Target, the putative catalytic core domain of a MazG-family NTP pyrophosphohydrolase from a Cyanobacteriota/Melainabacteria group organism: MDVTEATDLIWSNRKYKTTSEKEVVSHLNEEVAGCLNALLRGDRAAAQAELEDALSCLLIAFKTMGTDPEKAIYRQLEKMKQQPGRVMYIYQDKVEIRVNNEVKGGWSIWSAEDLKDAEKMAREFNCEVIRVGKEDDSRQLTLEIPGK
Starting antibody, heavy-chain then light-chain, each numbered sequentially from its first residue: VH: EVQLQQSGPELVQPGASVKISCKTSGYIFLMFQFHWVKQSHGKSLEWIGGINPFSGRASYKQSFKDKATLTVDKSSSTAYMELNSLTSEDSAVYYCATTPLDYWGQGTLVTVSA VL: DILLTQSPAILSVSPGERVSFSCRASQSVDDKVHWFQQRINGSPRLLIEYASNLASGIPSRFSGSGSGTDFTLTINSVESEDIADYYCQQNNQLPLTFGSGTKLEIK

Co-folded model of the target and the binder:
């Protein structure tokens, strides 16, 4: 079963009769919030059920908006090929956040707390971290970046 | 492109408070430290403080510690500065800017008058 | 607090001339001096970061030099659009501080 066929089946079997774009997106938001709440309390079975409900809401939203879900998936896959992710470069006195090796953000490091903030952000957003050593400032000392 | 959009001008009475907003139009709000800068008419630029929007941790110039409060709202991608107990000396244009000071808002004129 | 002293307060030059702006720090700030342009009724705009690095989109007639306590911004050949106030700023330590500025006038 391809995604277009699955979307048509889910649309045909939807429970609610009136389907505005705002209403469907509101339902999607409720299911995602339910999933997050279940994860926060450690209830993985409930989280999976909420996620399955969210999938149904998302596919119904595509039908309501006239969006082809197959084309949406291809557009997302193309974006992923062209944006391999964020890499955080930590220098002695600054942080750079790069996307495709272009600096897109950053901040100065004046204290240990600034460095702790950067490290926490890298963990929460799954950024690859490259540390530039002070003793080798004339040469780049970096962690190898996996090609993934 | 990152754009910093500040709230409109404020005309206020002495002793009042004002809260100035700085909203990004980009998806990268958490990627920058945000800084607030005061410019009195005909005068140079004076740093007020800065805030990391990810952690909410703020730093202040000593002279502004009892005057200004910096906050962020991650859900709206907005940084805020509240100025309290306003006097005529607080009349100025206030800018928000990013780290390093690369992107600047358009400025917010605050006028404190009797 | 690190004091940044800019001199002169006003530079008045003809189009096409080379002009230099001086910024002196009260203590070493390594290379952590940045230069900003502010046109009338405008927001500051970054010209030079880390003493000598030309910011994105800035014309190559702008350059910067210096380290430690003495820093210079140079416009190789002044154009009429360069009429503005110019500020140096340090971020070596908190609080961040700005110089008092130099006004550039075109004769």
All structures and binding effects described here are model predictions, not measurements, so experiments could show something different.

What happens to the starting antibody when heavy-chain F29->I and M31->F, both in the first heavy-chain loop (CDR-H1), are combined with light-chain K32->R in CDR-L1?

Result: This mutant is predicted to diminish binding, so the starting antibody remains the running best. Heavy-chain M31 lies against target R86, I97 and K104; F31 keeps the first two but trades K104 for M121 and F125. Its backbone hydrogen bond with target G106 survives. Light-chain R32 keeps the salt bridge of K32 with target D93, but now sits near target R139, and repulsion between these like charges may contribute. Light-chain N91 also loses its hydrogen bond to target S108. Heavy-chain residue 29 has no steady target contact before or after.

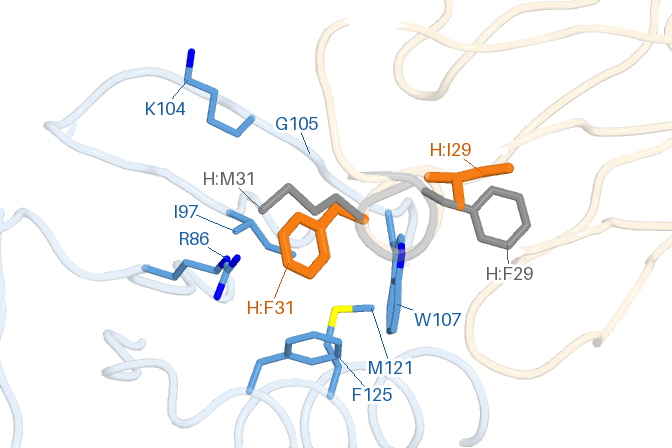
Heavy-chain M31->F and F29->I, with the old side chains in gray, the new ones in orange and target residues including R86, I97, K104, M121 and F125 in blue. Only one of the repeated predictions is pictured each time, with dashes for its possible hydrogen bonds; the text counts only contacts that most of the models share.

How does the starting antibody respond to heavy-chain I28->P in CDR-H1, heavy-chain S55->D in CDR-H2 and light-chain K32->Y in CDR-L1?

Result: Binding is predicted to diminish, and none of the three changes is kept. Heavy-chain S55 hydrogen-bonds to target D117, whereas D55 brings a second negative charge close to it; that repulsion probably hurts. Light-chain Y32 gives up the salt bridge with target D93, though it gains hydrogen bonds to D93 and D137 and rests against R139. Heavy-chain residue 28 only grazes the target in either form. Nearby, heavy-chain R57 loses its packing against target D114, and F54 its packing against F125.

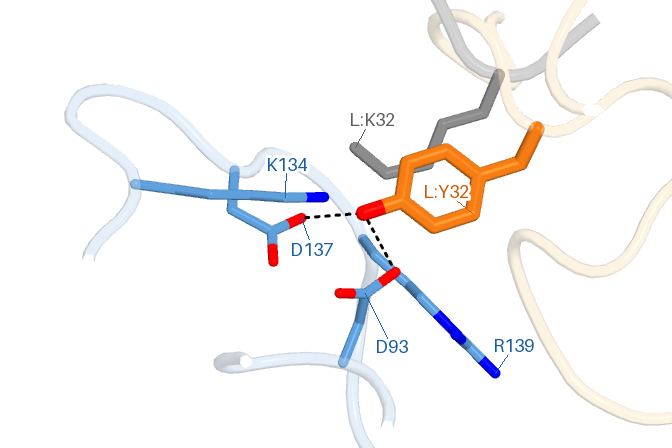
Light-chain K32->Y beside target D93, K134, D137 and R139.

Can the starting antibody take heavy-chain S55->R and R57->K, both in CDR-H2, together with light-chain L94->F in CDR-L3?

Result: This mutant is predicted to diminish binding sharply, and the starting antibody stays the running best. In that antibody, heavy-chain S55 hydrogen-bonds to target D117, R57 forms salt bridges with target D114 and D117, and light-chain L94 rests against target W110. The model gives no trustworthy placement for the mutant, so its new contacts cannot be read. Lysine keeps the positive charge of R57, so charge alone does not explain the drop, and the three changes cannot be separated.

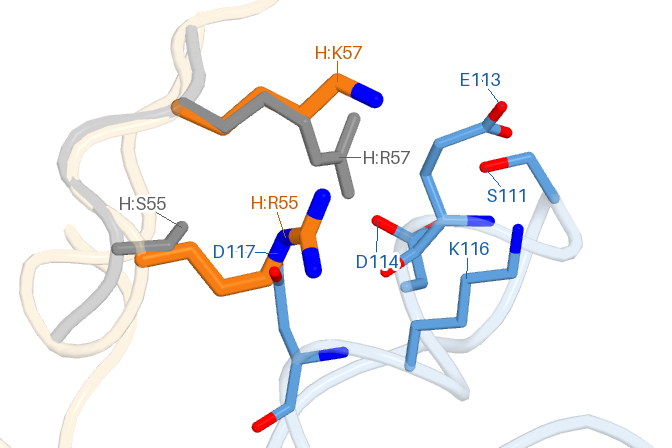
Heavy-chain R57->K and S55->R, laid onto the earlier design's pose, near target E113, D114 and D117.

What if heavy-chain M31->F returns, this time with T99->L and P100->F in the third heavy-chain loop (CDR-H3)?

Result: This mutant is predicted to boost binding and becomes the running best, so F31, L99 and F100 are all carried forward. Heavy-chain F31 holds the same target contacts as M31: R86, I97, K104 and the backbone hydrogen bond with G106. L99 loses the contact T99 made with target W107. P100 has no steady contact, but F100 settles against target G105, G106 and W107, and neighboring L101 reaches V103. The larger aromatic surface at position 100 is a likely contributor, though the changes were not tested separately.

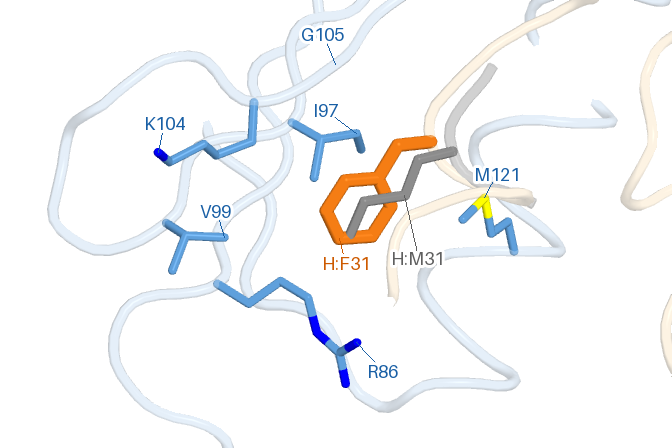
Heavy-chain M31->F near target R86, I97, K104, G105 and M121.

How does the running best fare with heavy-chain F31->L and H35->F, both in CDR-H1, plus light-chain L94->I in CDR-L3?

Result: Binding is predicted to diminish sharply, and the running best is unchanged. Before the changes, heavy-chain F31 lies against target R86, I97 and K104, while heavy-chain H35 and light-chain L94 both touch target W110. No reliable placement emerges for this mutant, so the contacts offer no explanation and no single change can be blamed.

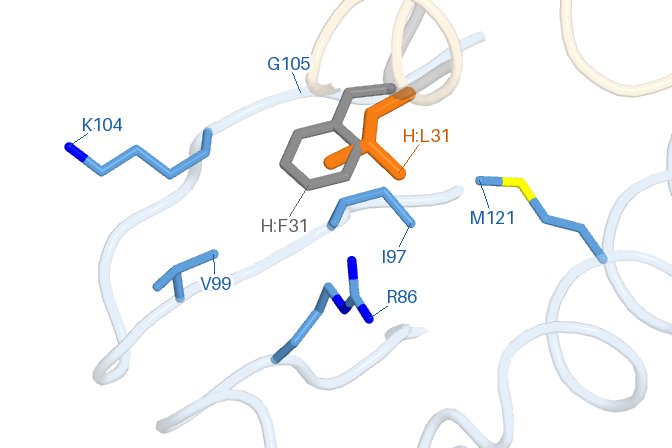
Heavy-chain F31->L, laid onto the earlier design's pose, near target R86, I97, K104 and M121.

What follows from heavy-chain F54->E in CDR-H2, light-chain K32->V in CDR-L1 and light-chain Y50->A in CDR-L2?

Result: The mutant is predicted to diminish binding sharply and is set aside. Heavy-chain F54 spans target K120, M121, E124 and F125; E54 keeps only M121 and places its negative charge near that of E124. Light-chain V32 cannot form the salt bridge that K32 makes with target D93. Light-chain Y50 merely brushes target K94, so little contact disappears there. Charge is the plausible common thread: one repulsion added, one attraction removed.

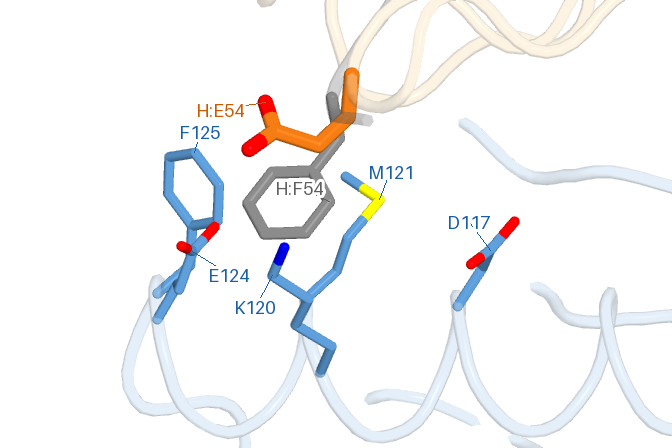
Heavy-chain F54->E near target D117, K120, M121, E124 and F125.

Does the running best tolerate heavy-chain Q33->L in CDR-H1, heavy-chain F100->T in CDR-H3 and light-chain N91->V in CDR-L3?

Result: A sharp loss of binding is predicted, and F100 stays in the running best along with Q33 and N91. Heavy-chain L33 still rests against target W107, as Q33 does. T100, however, only grazes target G106, where F100 covers G105, G106 and W107. Light-chain V91 keeps its backbone hydrogen bond to target W110 but loses the one N91 makes to S108. The small threonine probably covers too little surface, although the N91 change may matter as well.

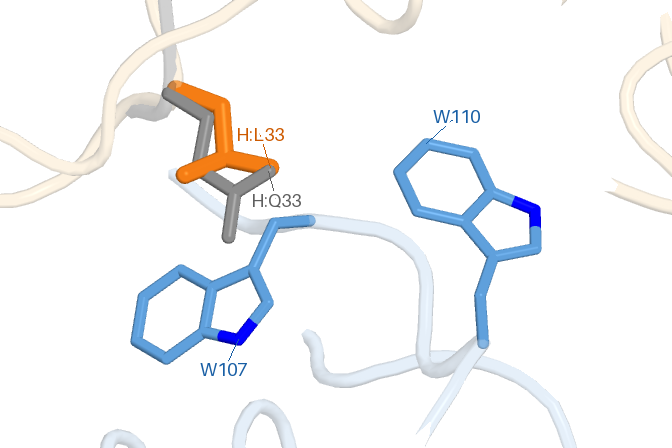
Heavy-chain Q33->L beside target W107 and W110, with the old binder laid onto the new pose.

What is the effect of heavy-chain Y27->F and F31->L in CDR-H1, joined by F100->Q in CDR-H3?

Result: Together they are predicted to diminish binding sharply, so the running best stands. Heavy-chain Y27 both hydrogen-bonds to and rests against target R86; F27 does neither. L31 also gives up R86, though it keeps I97, K104 and the backbone bond with G106, and adds M121 and F125. Q100 exchanges the packing of F100 for a hydrogen bond to target S108. Losing aromatic surface at position 100 may cost more than that bond returns, but three changes are mixed here.

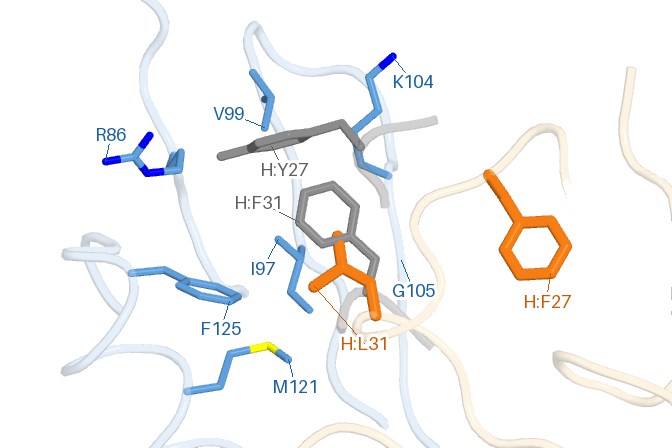
Heavy-chain F31->L and Y27->F near target R86, I97, K104, M121 and F125.

How does binding respond to heavy-chain H35->I in CDR-H1, heavy-chain F100->Y in CDR-H3 and light-chain N92->D in CDR-L3?

Result: The response is a sharp predicted drop, and nothing is carried forward. Heavy-chain I35 loses the contact H35 makes with target W110. Y100 does rather well on paper: it keeps target G106 and W107, adds K94 and hydrogen-bonds to S108, losing only G105. Light-chain residue 92 brushes target W110 in both forms. These contacts do not fully account for so large a fall, though the lost contact with W110 may play a part.

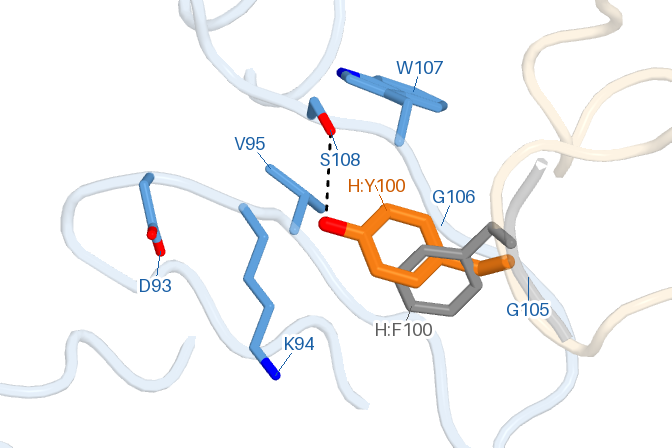
Heavy-chain F100->Y near target K94, G105, G106, W107 and S108.

What do heavy-chain F100->G and L101->F in CDR-H3 do alongside light-chain K32->R in CDR-L1?

Result: They are predicted to diminish binding sharply, leaving the running best as it was. Heavy-chain G100 and F101 both lack steady target contacts, whereas F100 covers G105, G106 and W107 and L101 rests against V103 and K104. Light-chain R32 keeps the salt bridge with target D93. The whole binder shifts, and heavy-chain H35 loses target W110 while light-chain N91 loses its bond to S108. Glycine has no side chain to fill the place of F100, which may help loosen this region.

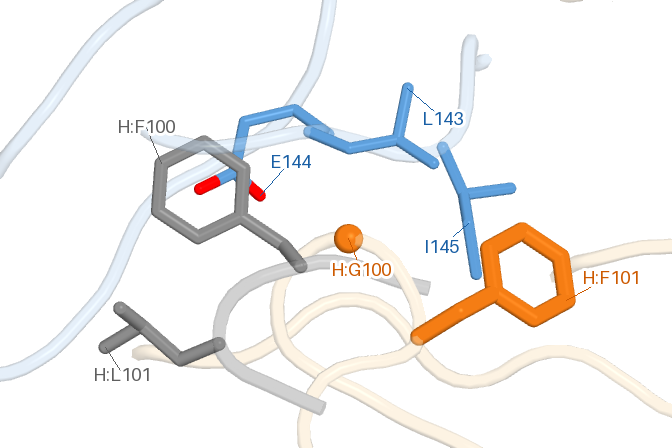
Heavy-chain F100->G and L101->F near target L143, E144 and I145, with the old binder laid onto the new pose.

What happens with heavy-chain F100->L in CDR-H3 and two light-chain CDR-L3 changes, Q93->W and L96->W?

Result: Binding is predicted to diminish sharply, and the running best keeps all three original residues. Heavy-chain L100 only skims target S108 in place of the broad contact made by F100. Light-chain W93 finds no steady contact, and W96 leaves target W110 for S108. The binder moves as a whole, and heavy-chain F54 loses target F125. Two bulky tryptophans may be hard to fit without displacing the antibody, but the loss cannot be assigned to them alone.

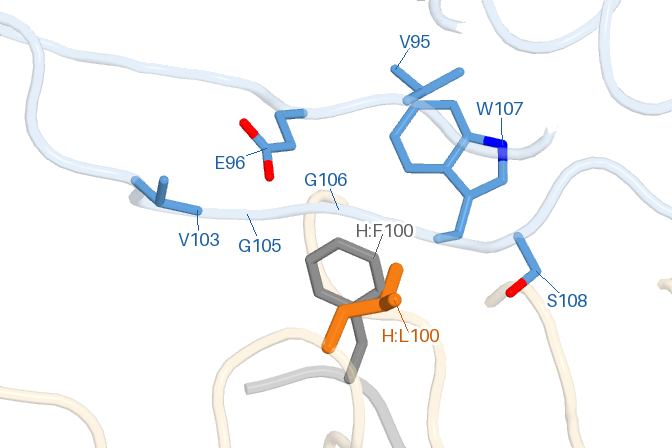
Heavy-chain F100->L near target V103, G105, G106, W107 and S108.

Can the heavy chain of the running best accept F32->N in CDR-H1 with S55->N and R57->I in CDR-H2?

Result: This mutant is predicted to diminish binding sharply and is not kept. Heavy-chain N55 preserves the hydrogen bond to target D117. I57 has no steady contact, so the salt bridges from R57 to target D114 and D117 vanish, along with its packing against E113. N32 only skims the K104 to G106 stretch, where F32 rests against G105. An uncharged side chain facing three acids is the likeliest weakness, though the F32 change may add to it.

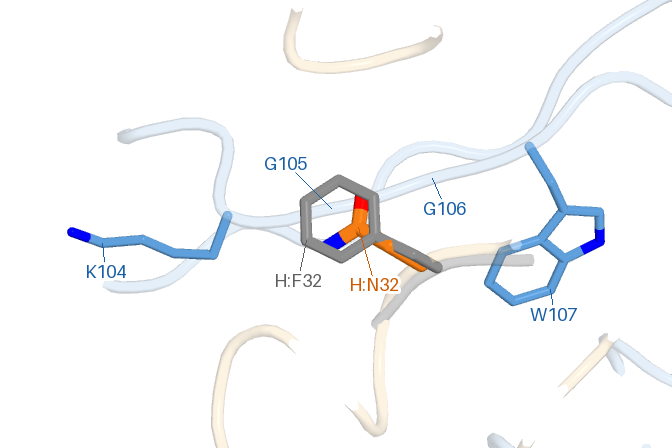
Heavy-chain F32->N near target K104, G105, G106 and W107.

How do heavy-chain Q33->R in CDR-H1 and N52->L and F54->I in CDR-H2 act together?

Result: They are predicted to boost binding, and the mutant becomes the running best, carrying R33, L52 and I54 forward. Heavy-chain Q33 touches only target W107; R33 keeps that contact, adds W110, hydrogen-bonds to the backbone of S108 and forms a salt bridge with D114. L52 rests against target W107 and D117, where N52 barely reached D117. I54 gives up E124 and F125 but keeps K120 and M121 and gains D117. The new positive charge facing D114 is a plausible benefit, but its share is not isolated.

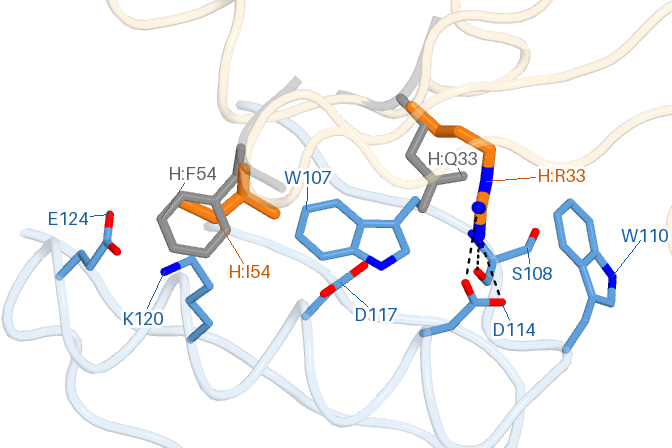
Heavy-chain F54->I and Q33->R near target W107, S108, W110, D114, D117 and K120.

What becomes of the new running best with heavy-chain F32->R and R33->F in CDR-H1 and F100->Y in CDR-H3?

Result: It is predicted to lose binding sharply, so R33 stays. Heavy-chain F33 still lies against target W107 and W110 and gains a backbone hydrogen bond with G106, but the salt bridge with D114 and the side-chain bond to S108 are gone. R32 hydrogen-bonds to the backbone of target K104. Y100 moves from V103, G105 and G106 to K94, E96 and W107, with a hydrogen bond to the backbone of V95. Losing the charge pairing with D114 probably hurts, though all three positions change at once.

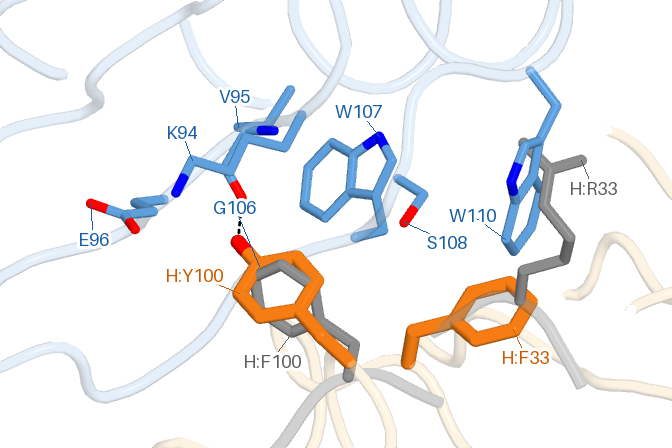
Heavy-chain F100->Y and R33->F near target K94, V95, E96, W107, S108 and W110.

Do larger aromatic side chains suit this site, with heavy-chain L52->F and S55->Y in CDR-H2 and light-chain Q93->Y in CDR-L3?

Result: This mutant is predicted to diminish binding sharply, and the running best is unchanged. Yet heavy-chain F52 keeps target W107 and D117 and adds M121, while Y55 rests against D117 and K120 and hydrogen-bonds to E124 and the backbone of M121. Neighboring I54 loses D117 and K120, and light-chain Y93 makes no steady contact. The gained contacts do not explain the fall; crowding from the added bulk is one possibility.

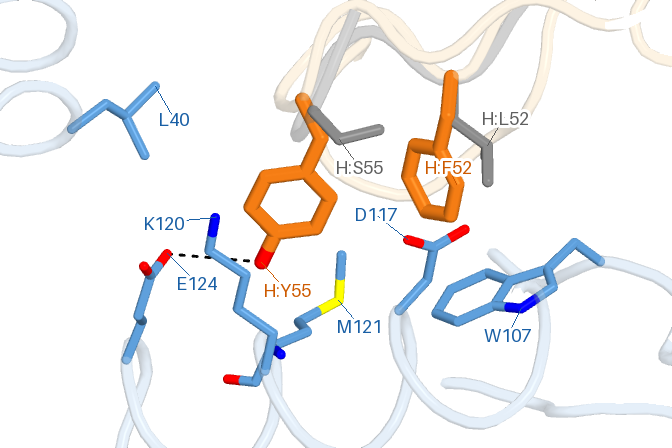
Heavy-chain L52->F and S55->Y near target W107, D117, K120, M121 and E124, with the old binder laid onto the new pose.

How does the running best respond to heavy-chain R57->H in CDR-H2, heavy-chain F100->L in CDR-H3 and light-chain Q93->L in CDR-L3?

Result: The combination is predicted to diminish binding, plainly rather than drastically, and is not adopted. Heavy-chain H57 hydrogen-bonds to target E113 and D117 but loses the salt bridges R57 makes with D114 and D117. L100 keeps target G105 and G106 but drops V103. Light-chain L93 loses even the faint touch Q93 had on W110. Histidine's weaker positive charge is a reasonable suspect, with the smaller residue at 100 another.

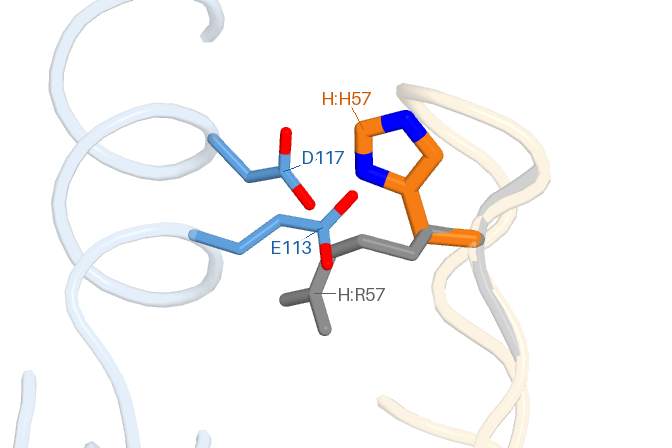
Heavy-chain R57->H beside target E113 and D117, with the old binder laid onto the new pose.

What do heavy-chain F32->Y in CDR-H1, heavy-chain I54->V in CDR-H2 and light-chain N91->L in CDR-L3 do to the running best?

Result: They are predicted to diminish binding, and the running best keeps F32, I54 and N91. Heavy-chain Y32 still touches target G105 and adds a hydrogen bond to the backbone of K104. V54 holds the same three target residues as I54: D117, K120 and M121. Light-chain L91 retains the backbone bond to target W110 but, being nonpolar, cannot replace the N91 bond to S108. That is the clearest loss, and perhaps the reason.

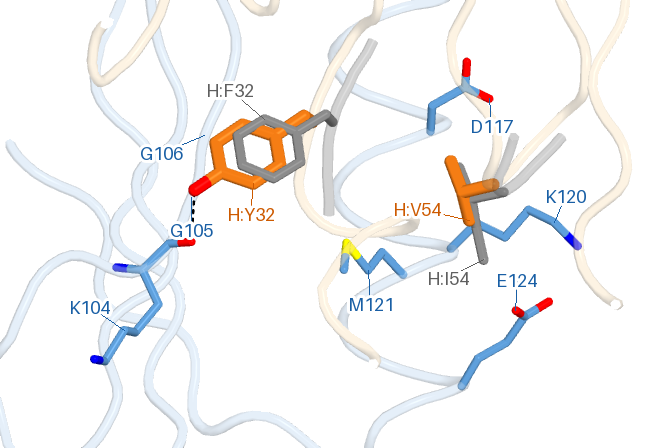
Heavy-chain I54->V and F32->Y near target K104, G105, D117, K120, M121 and E124.

Which antibody comes out on top?

Result: The overall best is the running best that carries heavy-chain M31->F, Q33->R, N52->L, F54->I, T99->L and P100->F, with the light chain unchanged. It is predicted to boost binding by a large margin over the starting antibody.

Final antibody, heavy-chain then light-chain: VH: EVQLQQSGPELVQPGASVKISCKTSGYIFLFFRFHWVKQSHGKSLEWIGGILPISGRASYKQSFKDKATLTVDKSSSTAYMELNSLTSEDSAVYYCATLFLDYWGQGTLVTVSA VL: DILLTQSPAILSVSPGERVSFSCRASQSVDDKVHWFQQRINGSPRLLIEYASNLASGIPSRFSGSGSGTDFTLTINSVESEDIADYYCQQNNQLPLTFGSGTKLEIK

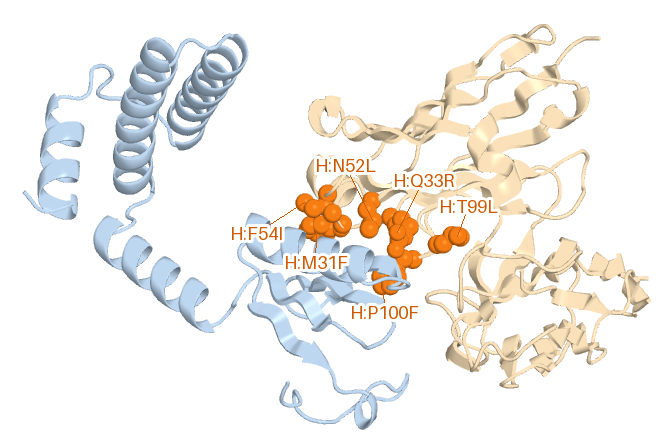
The whole final complex, with the target in pale blue, the binder in pale orange and the side chains that differ from the start as orange spheres.

What, then, does this target want from a binder?

Result: The predictions favor positive charge facing the target's acidic helix residues. Heavy-chain R57 pairs with D114 and D117, and every mutant replacing it, with lysine, isoleucine or histidine, is predicted to bind worse. R33 adds a second link to D114 in the best design. On the light chain, K32 pairs with target D93, and arginine, tyrosine and valine all appear only in weaker mutants.

Around target V103 to W107, the predictions favor a large aromatic residue at heavy-chain 100: threonine, glutamine, tyrosine, glycine and leucine all occur in losing combinations. Phenylalanine at 31 belongs to both improvements, although it also appears in one weaker mutant, and leucine there fares badly twice. At 54, a nonpolar side chain suits target K120 and M121.

Small polar residues matter too. Heavy-chain S55 bonds to target D117, and light-chain N91 bonds to S108; no substitute at either position is predicted to help. Near target W110, heavy-chain H35 and light-chain L94 and L96 are likewise best left alone on present evidence.

What to avoid is negative charge near target D117 or E124, and probably extra bulk at heavy-chain 52 and 55 or light-chain 93 and 96. Because changes always came in threes, these lessons about single positions remain inferences, and testing the changes one at a time would sharpen them.